Mutating a nanobody against acetolactate synthase isozyme 1 small subunit

The target was acetolactate synthase isozyme 1 small subunit: MQKQHDNVILELTVRNHPGVMTHVCGLFARRAFNVEGILCLPIQGSEHSRIWLLVNDDQRLEQMMAQIDKLEDVTNVARNQSDPTMFNKIAVFFE

The starting nanobody, numbered sequentially along its chain, was: QVQLQESGGGLVQAGGSLRLSCAASGNTSELYLMGWYRQAPGKEREFVAAITWDGRTSYADSVKGRFTISRDNAKNTVYLQMNSLKPEDTAVYYCASTLGQYWGQGTQVTVSS

Modelled complex:
Amino acid sequence: MQKQHDNVILELTVRNHPGVMTHVCGLFARRAFNVEGILCLPIQGSEHSRIWLLVNDDQRLEQMMAQIDKLEDVTNVARNQSDPTMFNKIAVFFE
Amino acid sequence: QVQLQESGGGLVQAGGSLRLSCAASGNTSELYLMGWYRQAPGKEREFVAAITWDGRTSYADSVKGRFTISRDNAKNTVYLQMNSLKPEDTAVYYCASTLGQYWGQGTQVTVSS
């Protein structure tokens, strides 16, 4: 069993369509899988956005990623391609 | 992939100024959070300053009021203006795109008393 503070960052590429964030968050909510942090930013010069999800490293995570990948507006799902402390670094701007 | 190239380091007397530049090339569409970090010999790398894509800034307490971070998105370049330099500012300064885990090679800043 992995430690509770072993966090994972998921990186999603999504189409900039209305409701995409609702679908992503709803998938987690329906499975009672808590999301500890969310950042969504447009990719410059693209019709896509990047979503970062901070989640616990849970044995269900691979199955969750497969479900995210099936969502219509999600074109890519990856994990751990980002600085694992990124949400802490962003928080310094809200002091 | 993103490549970061620092420049502008050098030797300066205490009280002096330097301006560091960090030019980004490659896929620059996701440079949301850019920052400067520094590492003195035998010490851990430490945060200096950061700037968001929309211009919000944050500074380490040790450099507030002396250093200014800025960016020119048209040139994909981030700057660090360092004023009132002290010997304790001596370090290798690294530019980073911290969300994407990209780092420059570093530029040496040496402040002599």
């Amino acid at each position: 069993m992995q430690k509770q503070h072993d966090n994972v960052i998921l990186e999603l590429t999504v189409r900039n369509h209305p409701g995409v964030m609702t679908h992503v968050c709803g998938l987690f909510a329906r499975r009672a899988f808590n999301v500890e942090g969310i950042l969504c930013l447009p990719i410059q010069g693209s019709e896509h956005s990047r979503i970062w999800l901070l989640v616990n490293d849970d044995q269900r995570l691979e199955q969750m990623m497969a479900q995210i990948d099936k969502l219509e507006d999600v074109t890519n799902v990856a994990r751990n391609q980002s600085d694992p402390t990124m949400f802490n670094k962003i928080a310094v701007f809200f002091e | 992939q993103v490549q970061l190239q620092e420049s502008g380091g050098g030797l300066v007397q205490a009280g002096g100024s330097l301006r560091l530049s960090c030019a980004a090339s490659g896929n620059t569409s996701e440079l949301y959070l850019m920052g400067w970090y520094r590492q003195a010999p035998g010490k851990e790398r430490e945060f200096v300053a950061a700037i968001t894509w929309d211009g919000r800034t944050s500074y380490a307490d040790s450099v507030k009021g002396r250093f200014t971070i800025s960016r020119d998105n048209a040139k994909n370049t981030v700057y660090l203006q360092m004023n009132s330099l002290k010997p304790e500012d001596t370090a290798v300064y690294y530019c980073a795109s911290t969300l994407g885990q990209y780092w420059g090679q570093g530029t040496q800043v040496t402040v002599s008393s």

All structures and binding effects described here were predicted, and none was measured.

Trial 1 made Tyr32→Ser in the binder's CDR1, and predicted binding deteriorated sharply versus the parent, the best design so far. The tyrosine had rested against target Leu41, Pro42 and Trp52 and hydrogen-bonded to the Pro42 backbone. The variant had no reliable placement on the target, probably because serine was too short to cover that hydrophobic patch or reach the backbone.

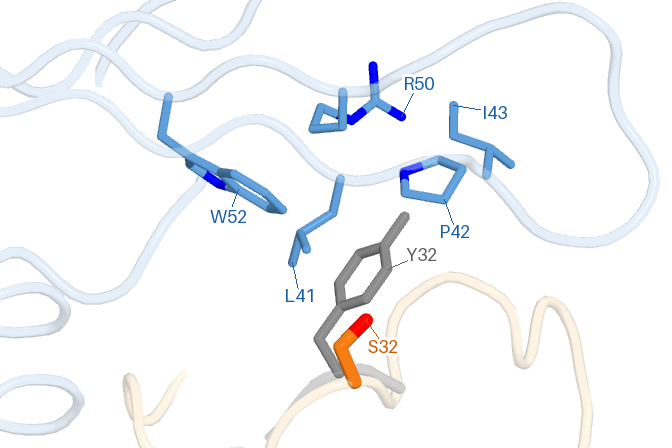
Tyr32→Ser overlaid on the parent's pose, with the old side chain gray, the new one orange, and target Leu41, Pro42 and Trp52 blue. Dashes in these pictures mark polar contacts in a single prediction; the discussion ignores those that don't recur across predictions.

Trial 2 combined Ser58→Ala in CDR2 with Gly100→Tyr in CDR3, and the modelled grip on the target was tighter than before. Ala58 kept the serine's contact with target Phe93. Gly100 had only grazed target Gln81, whereas Tyr100 lay against target Trp52. The added aromatic contact plausibly outweighed binder Gln101 losing its hydrogen bond and packing with target Ser82, although neither mutation was tested alone. Both were carried forward.

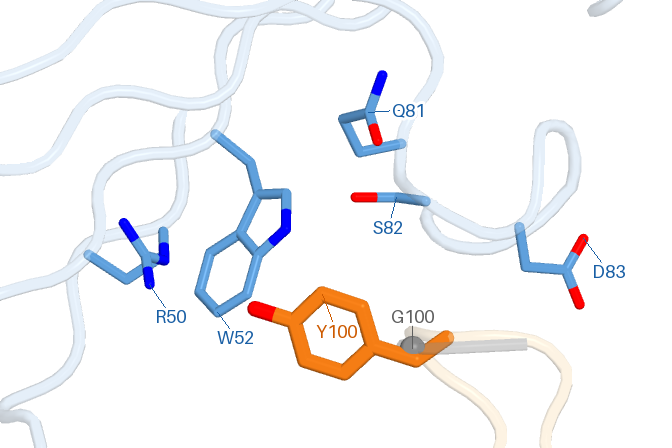
Gly100→Tyr with target Arg50, Trp52 and Gln81.

Trial 3 introduced Glu30→Phe, and the binder's predicted hold became much looser. The glutamate had formed a salt bridge with target Arg50 and touched target Ile43. A phenyl ring could suit isoleucine but offered no negative charge to the arginine, which may explain why the complex could no longer be modelled with confidence.

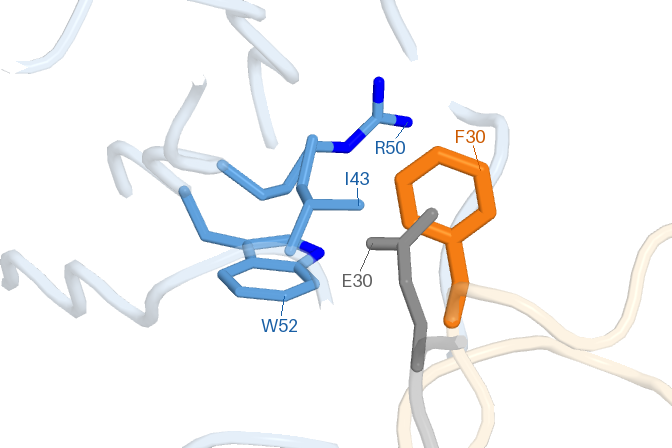
Glu30→Phe with target Ile43, Arg50 and Trp52.

In trial 4, Glu30→Tyr with Tyr32→Asp appeared to leave computed affinity far lower. The pair removed the charge that met target Arg50 and the ring that covered target Leu41 and Trp52, and no dependable pose emerged. The loop still held an acid and a tyrosine, so their exact positions seemed to matter.

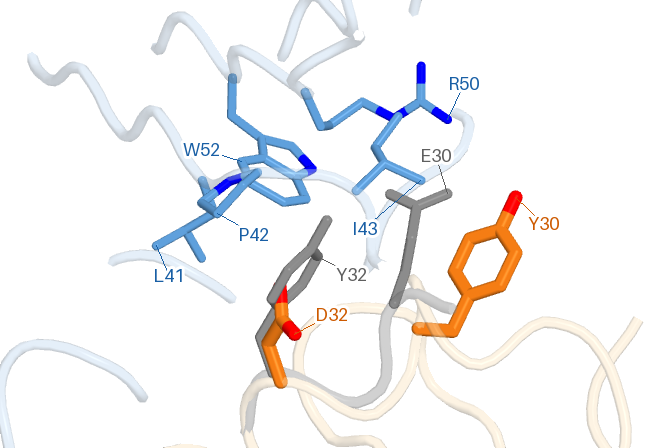
Glu30→Tyr and Tyr32→Asp superposed on the parent's pose, beside target Leu41, Arg50 and Trp52.

The Thr52→Asp and Tyr100→Gly variant of trial 5 looked, in prediction, like a much worse binder than the parent. Binder Thr52 had touched target Phe93, and Tyr100 had leaned on target Trp52. The variant's position was uncertain. Placing a charge beside the phenylalanine and taking a ring from the tryptophan could each have been costly.

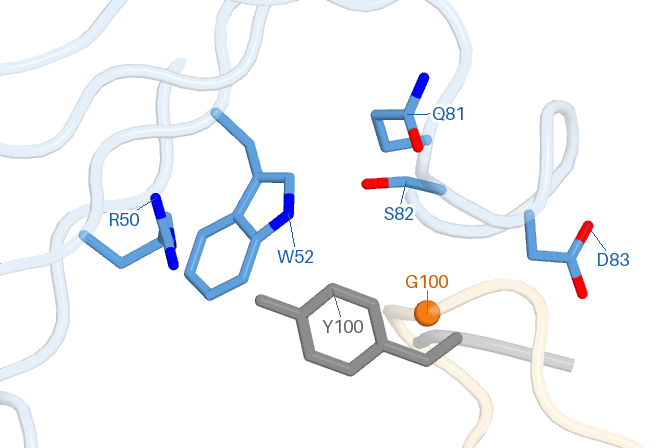
Tyr100→Gly with target Arg50, Trp52 and Asp83.

The Ser29→Tyr variant of trial 6, modelled in complex with the target, was seemingly a far weaker binder. The serine had sat against target Gln44, their backbones joined by a hydrogen bond. No convincing arrangement was found with tyrosine, whose bulk may have prevented that close approach.

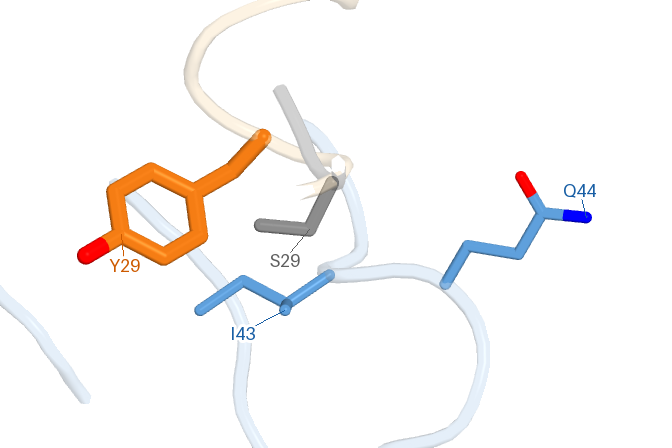
Ser29→Tyr with target Ile43 and Gln44.

Trial 7 made Glu30→Asp and Tyr32→Asp, and predicted binding deteriorated greatly. The model did not settle on a complex. Asp30 retained the charge that had paired with target Arg50 but had less reach, while Asp32 offered a carboxylate where target Leu41 and Trp52 had met a ring. Either could have been responsible.

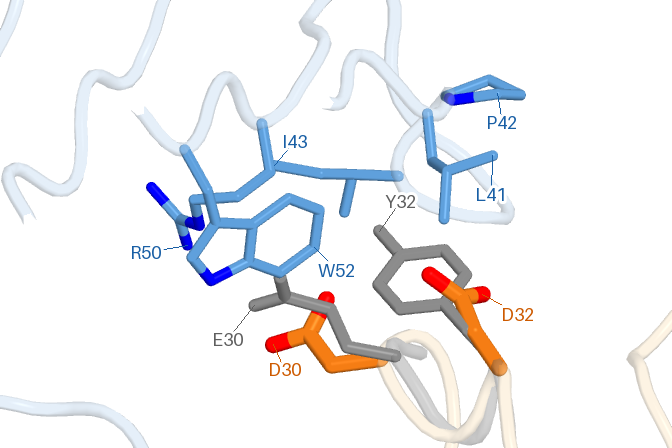
Glu30→Asp and Tyr32→Asp overlaid on the parent's pose, near target Leu41, Arg50 and Trp52.

With Trp53→Tyr and Ala58→Glu in trial 8, the expected grip was much looser than before. Binder Trp53 had contacted target Leu41, and Ala58 target Phe93. The variant could not be placed reliably. A smaller ring and a new charge presumably suited these nonpolar partners less well, but their effects could not be separated.

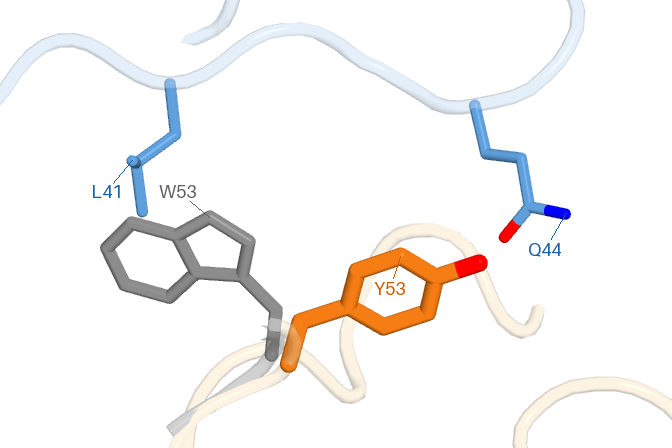
Trp53→Tyr superposed on the parent's pose, with target Leu41 and Gln44.

Trial 9 paired Ala50→Leu with Leu99→Phe, and the binder's predicted hold became tighter. Leu50 met target Phe93 as alanine had, with more hydrocarbon to offer. Phe99 kept the contacts with target Trp52 and Met86 and the backbone hydrogen bond to target Asp83, while exchanging target Ile90 for Leu39. Elsewhere, binder Arg56 came against target Phe93, and binder Tyr32 lost its packing with target Pro42 but kept the hydrogen bond. Fuller coverage of both hydrophobic patches was a likely explanation, with neither mutation isolated. Both entered the parent.

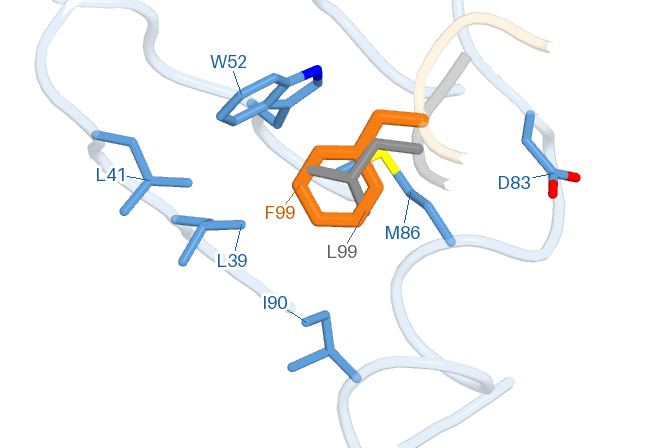
Leu99→Phe with target Leu39, Trp52, Met86 and Ile90.

In trial 10, Tyr32→Ser with Ala58→Val seemed to leave predicted affinity much lower. No trustworthy pose remained. Losing the tyrosine's contacts with target Leu41, Pro42 and Trp52 had been damaging alone in trial 1, so this result said little about valine beside target Phe93.

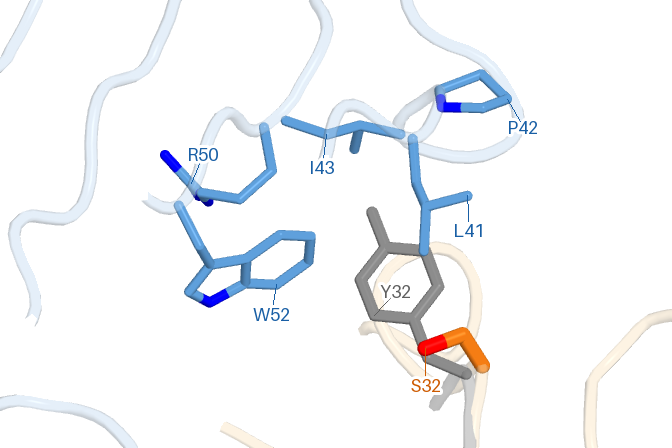
Tyr32→Ser overlaid on the parent's pose, with target Leu41, Pro42 and Trp52.

The Thr52→Val and Phe99→Met variant of trial 11 looked like a far worse binder than the parent in the model. Val52 still touched target Phe93. Met99 retained target Trp52, Met86 and Asp83 as partners but lost Leu39. Binder Leu33 also parted from target Phe93, and binder Trp53 from target Ile90, a contact present in the parent. Met99 and binder Gln101 gained hydrogen bonds to target Ser82, which apparently did not make up for the lost hydrophobic packing.

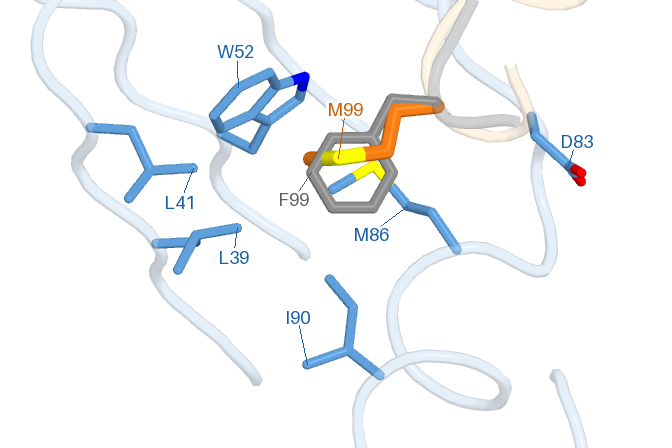
Phe99→Met with target Leu39, Trp52 and Met86.

Modelled with the target in trial 12, the Phe99→Ile variant was seemingly a weaker binder. Isoleucine preserved the backbone bond to target Asp83 and the contacts with target Trp52 and Met86, but missed Leu39. Binder Trp53 again lost target Ile90, while binder Thr98 gained packing against target Lys89. This single mutation suggested that the flat, longer phenylalanine filled the site better than a branched aliphatic chain.

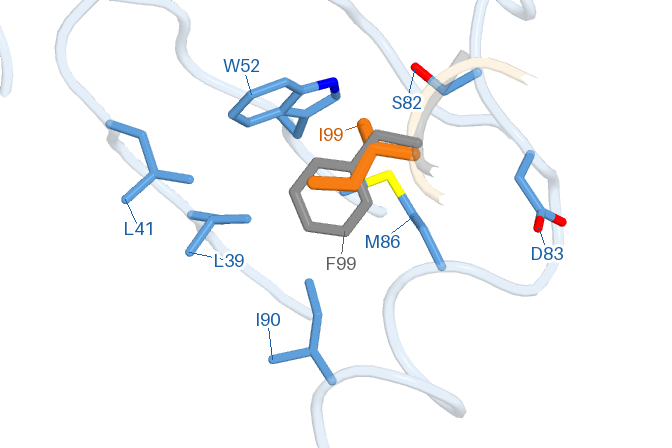
Phe99→Ile with target Leu39, Trp52, Asp83 and Met86.

Trial 13 made Tyr32→Trp and Phe99→Leu, and computed binding deteriorated steeply versus the parent. The binding geometry was left unresolved. Tryptophan may have been too bulky or unable to reproduce the tyrosine's hydrogen bond to target Pro42, and leucine had not reached target Leu39 in earlier designs.

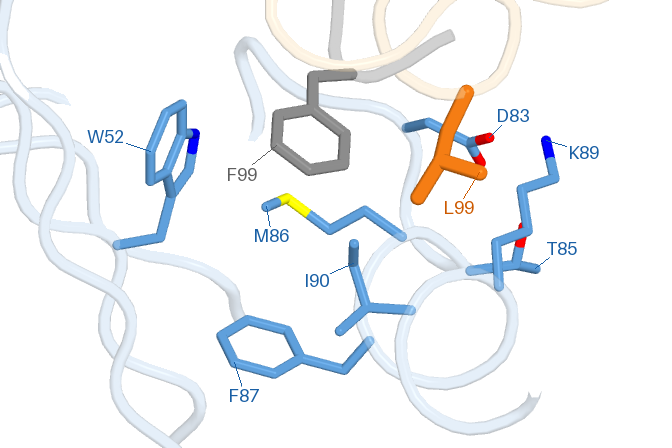
Phe99→Leu superposed on the parent's pose, with target Trp52, Met86 and Ile90.

With Ser29→Thr and Gln101→Leu in trial 14, the predicted grip was looser than before. Thr29 kept the backbone hydrogen bond to target Gln44 but no longer nestled against that residue. Leu101 touched target Asp83 as glutamine had, though a nonpolar chain was probably a poorer neighbor for the acid. Binder Trp53 also lost target Ile90, so the decline had several possible sources.

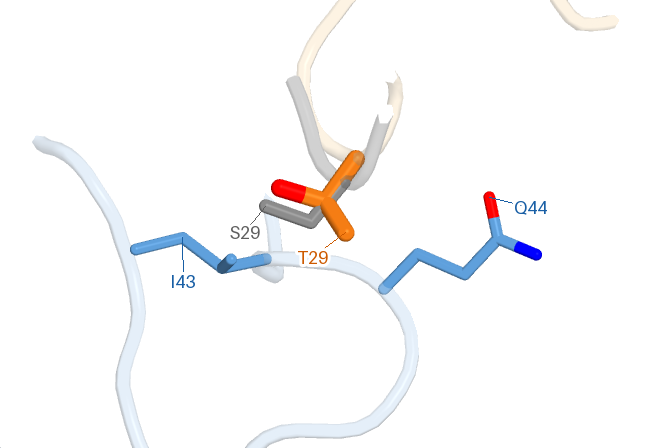
Ser29→Thr with target Ile43 and Gln44.

Trial 15 introduced Leu50→Ile and Phe99→Tyr, and the modelled hold became far looser. Binder Leu50 had met target Phe93, and Phe99 had sat among target Leu39, Trp52 and Met86. Although both mutations were conservative, no credible pose resulted. Burying a hydroxyl at position 99 or moving the branch point at position 50 might have spoiled the fit.

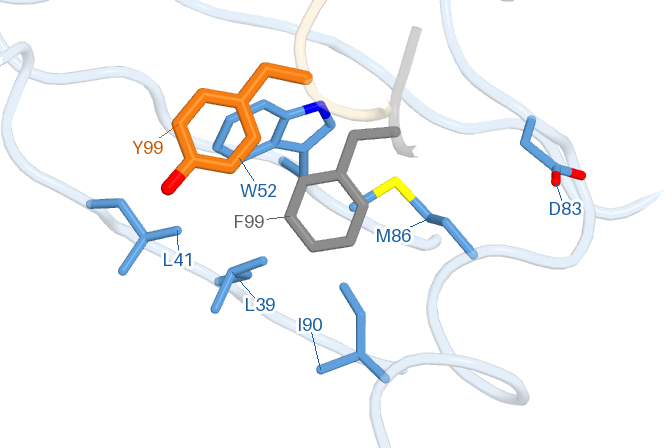
Phe99→Tyr with target Leu39, Trp52 and Met86.

In trial 16, Thr98→Ile appeared to leave predicted affinity higher. In the parent, the threonine only brushed target Asp83 and Lys89, whereas isoleucine packed against Lys89, with no contacts changing elsewhere. Lysine carries a long hydrocarbon stem beneath its charge, which probably gave the larger nonpolar side chain a surface to rest on. The mutation was kept.

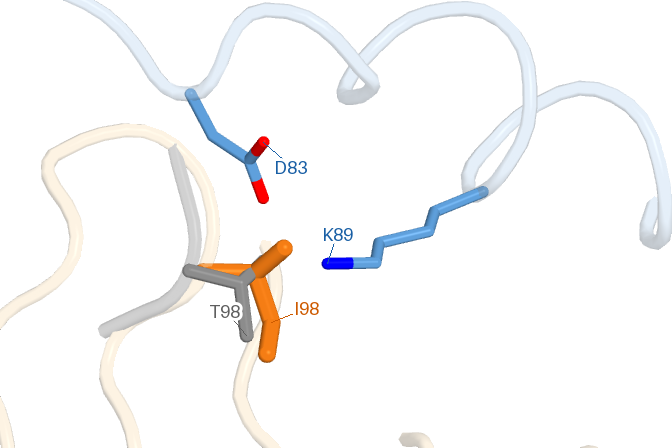
Thr98→Ile with target Asp83 and Lys89.

The Ser29→Tyr and Phe99→Leu variant of trial 17 was predicted to be a much worse binder than the parent. Its placement was unreliable, as with Ser29→Tyr alone. Crowding at target Gln44 could have sufficed, so the cost of removing the ring beside target Leu39 remained unclear.

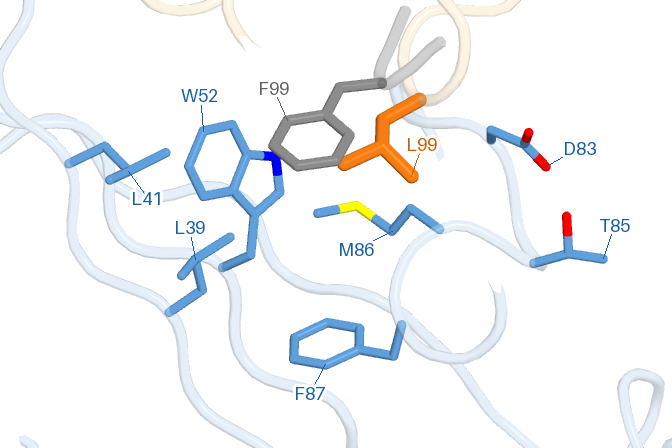
Phe99→Leu overlaid on the parent's pose, with target Leu39, Trp52 and Met86.

The Leu33→Phe and Trp53→Tyr variant of trial 18, modelled on the target, was seemingly a far weaker binder. Phe33 kept the leucine's contact with target Phe93 and added Ile90, but Tyr53 made no lasting contact where tryptophan had spanned target Leu41 and Ile90. Binder Arg56 also lost target Phe93. Renewed packing of binder Tyr32 against target Pro42, and of binder Phe99 against target Ile90, evidently did not compensate.

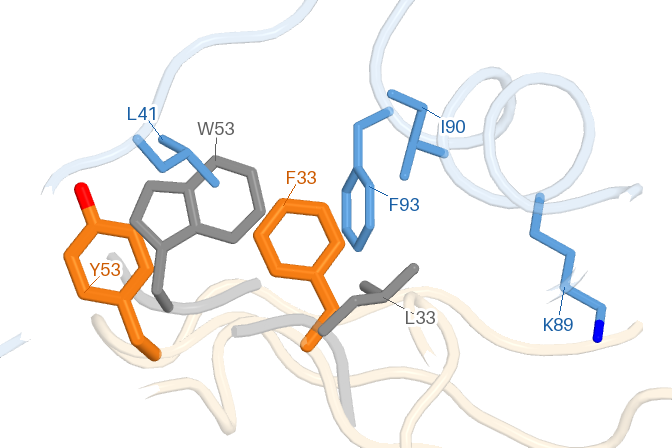
Leu33→Phe and Trp53→Tyr with target Leu41, Ile90 and Phe93.

Trial 19 made Leu33→Phe alone, and predicted binding deteriorated sharply. The ring again touched target Ile90 and Phe93, while binder Ala58 gained target Val92 and binder Phe99 gained target Ile90. These added contacts did not explain the result. It did show that the loss in trial 18 could not simply be assigned to Trp53→Tyr.

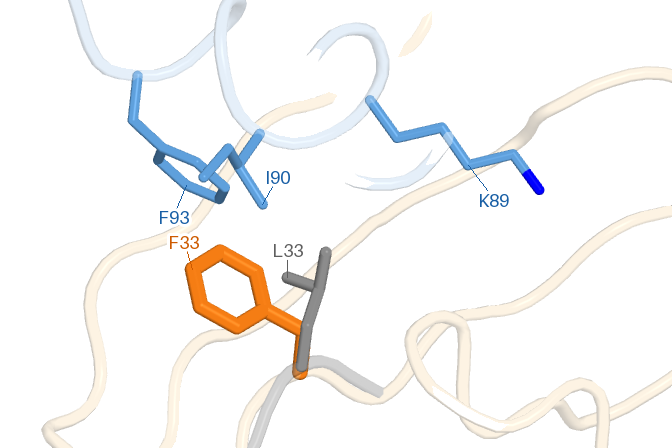
Leu33→Phe with target Lys89, Ile90 and Phe93.

The best design was that of trial 16, carrying Ala50→Leu, Ser58→Ala, Thr98→Ile, Leu99→Phe and Gly100→Tyr. It was predicted to bind far better than the starting nanobody, with moderate confidence in the modelled interface.

Its sequence was: QVQLQESGGGLVQAGGSLRLSCAASGNTSELYLMGWYRQAPGKEREFVALITWDGRTAYADSVKGRFTISRDNAKNTVYLQMNSLKPEDTAVYYCASIFYQYWGQGTQVTVSS

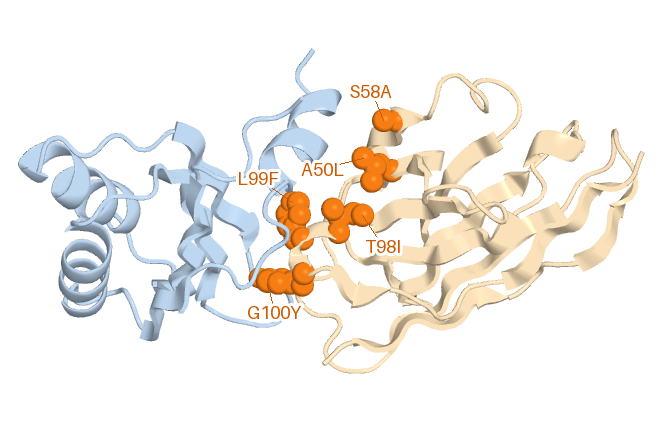
The whole final complex, with the target pale blue, the binder pale orange, and side chains that differ from the start as orange spheres.

Overall, the predictions favored a binder with nonpolar and aromatic side chains in CDR3. Isoleucine at position 98 lay against target Lys89. Phenylalanine at 99 reached target Leu39, Trp52 and Met86 while its backbone bonded to target Asp83. Tyrosine at 100 met target Trp52 and, in the final model, hydrogen-bonded to target Arg50, with glutamine retained at 101 beside target Asp83. In CDR1, the favored residues were a small serine at 29 against target Gln44, glutamate at 30 for the salt bridge to target Arg50, and tyrosine at 32 to cover target Leu41 and Trp52 and bond to the Pro42 backbone. Binder Leu33, Leu50, Thr52, Arg56 and Ala58 surrounded target Phe93 with largely aliphatic surface, and the broad ring of binder Trp53 spanned target Leu41 and Ile90.

The clearest things to avoid, each predicted from a single mutation, were tyrosine at binder position 29, phenylalanine at 30 or 33, serine at 32 and, less severely, isoleucine at 99. Acids at 32, 52 or 58 and tyrosine at 53 or 99 were disfavored too, though they were tried only alongside other mutations. The predictions favored closely fitted hydrophobic side chains with the CDR1 polar contacts preserved, and extra bulk or extra contacts alone were not enough.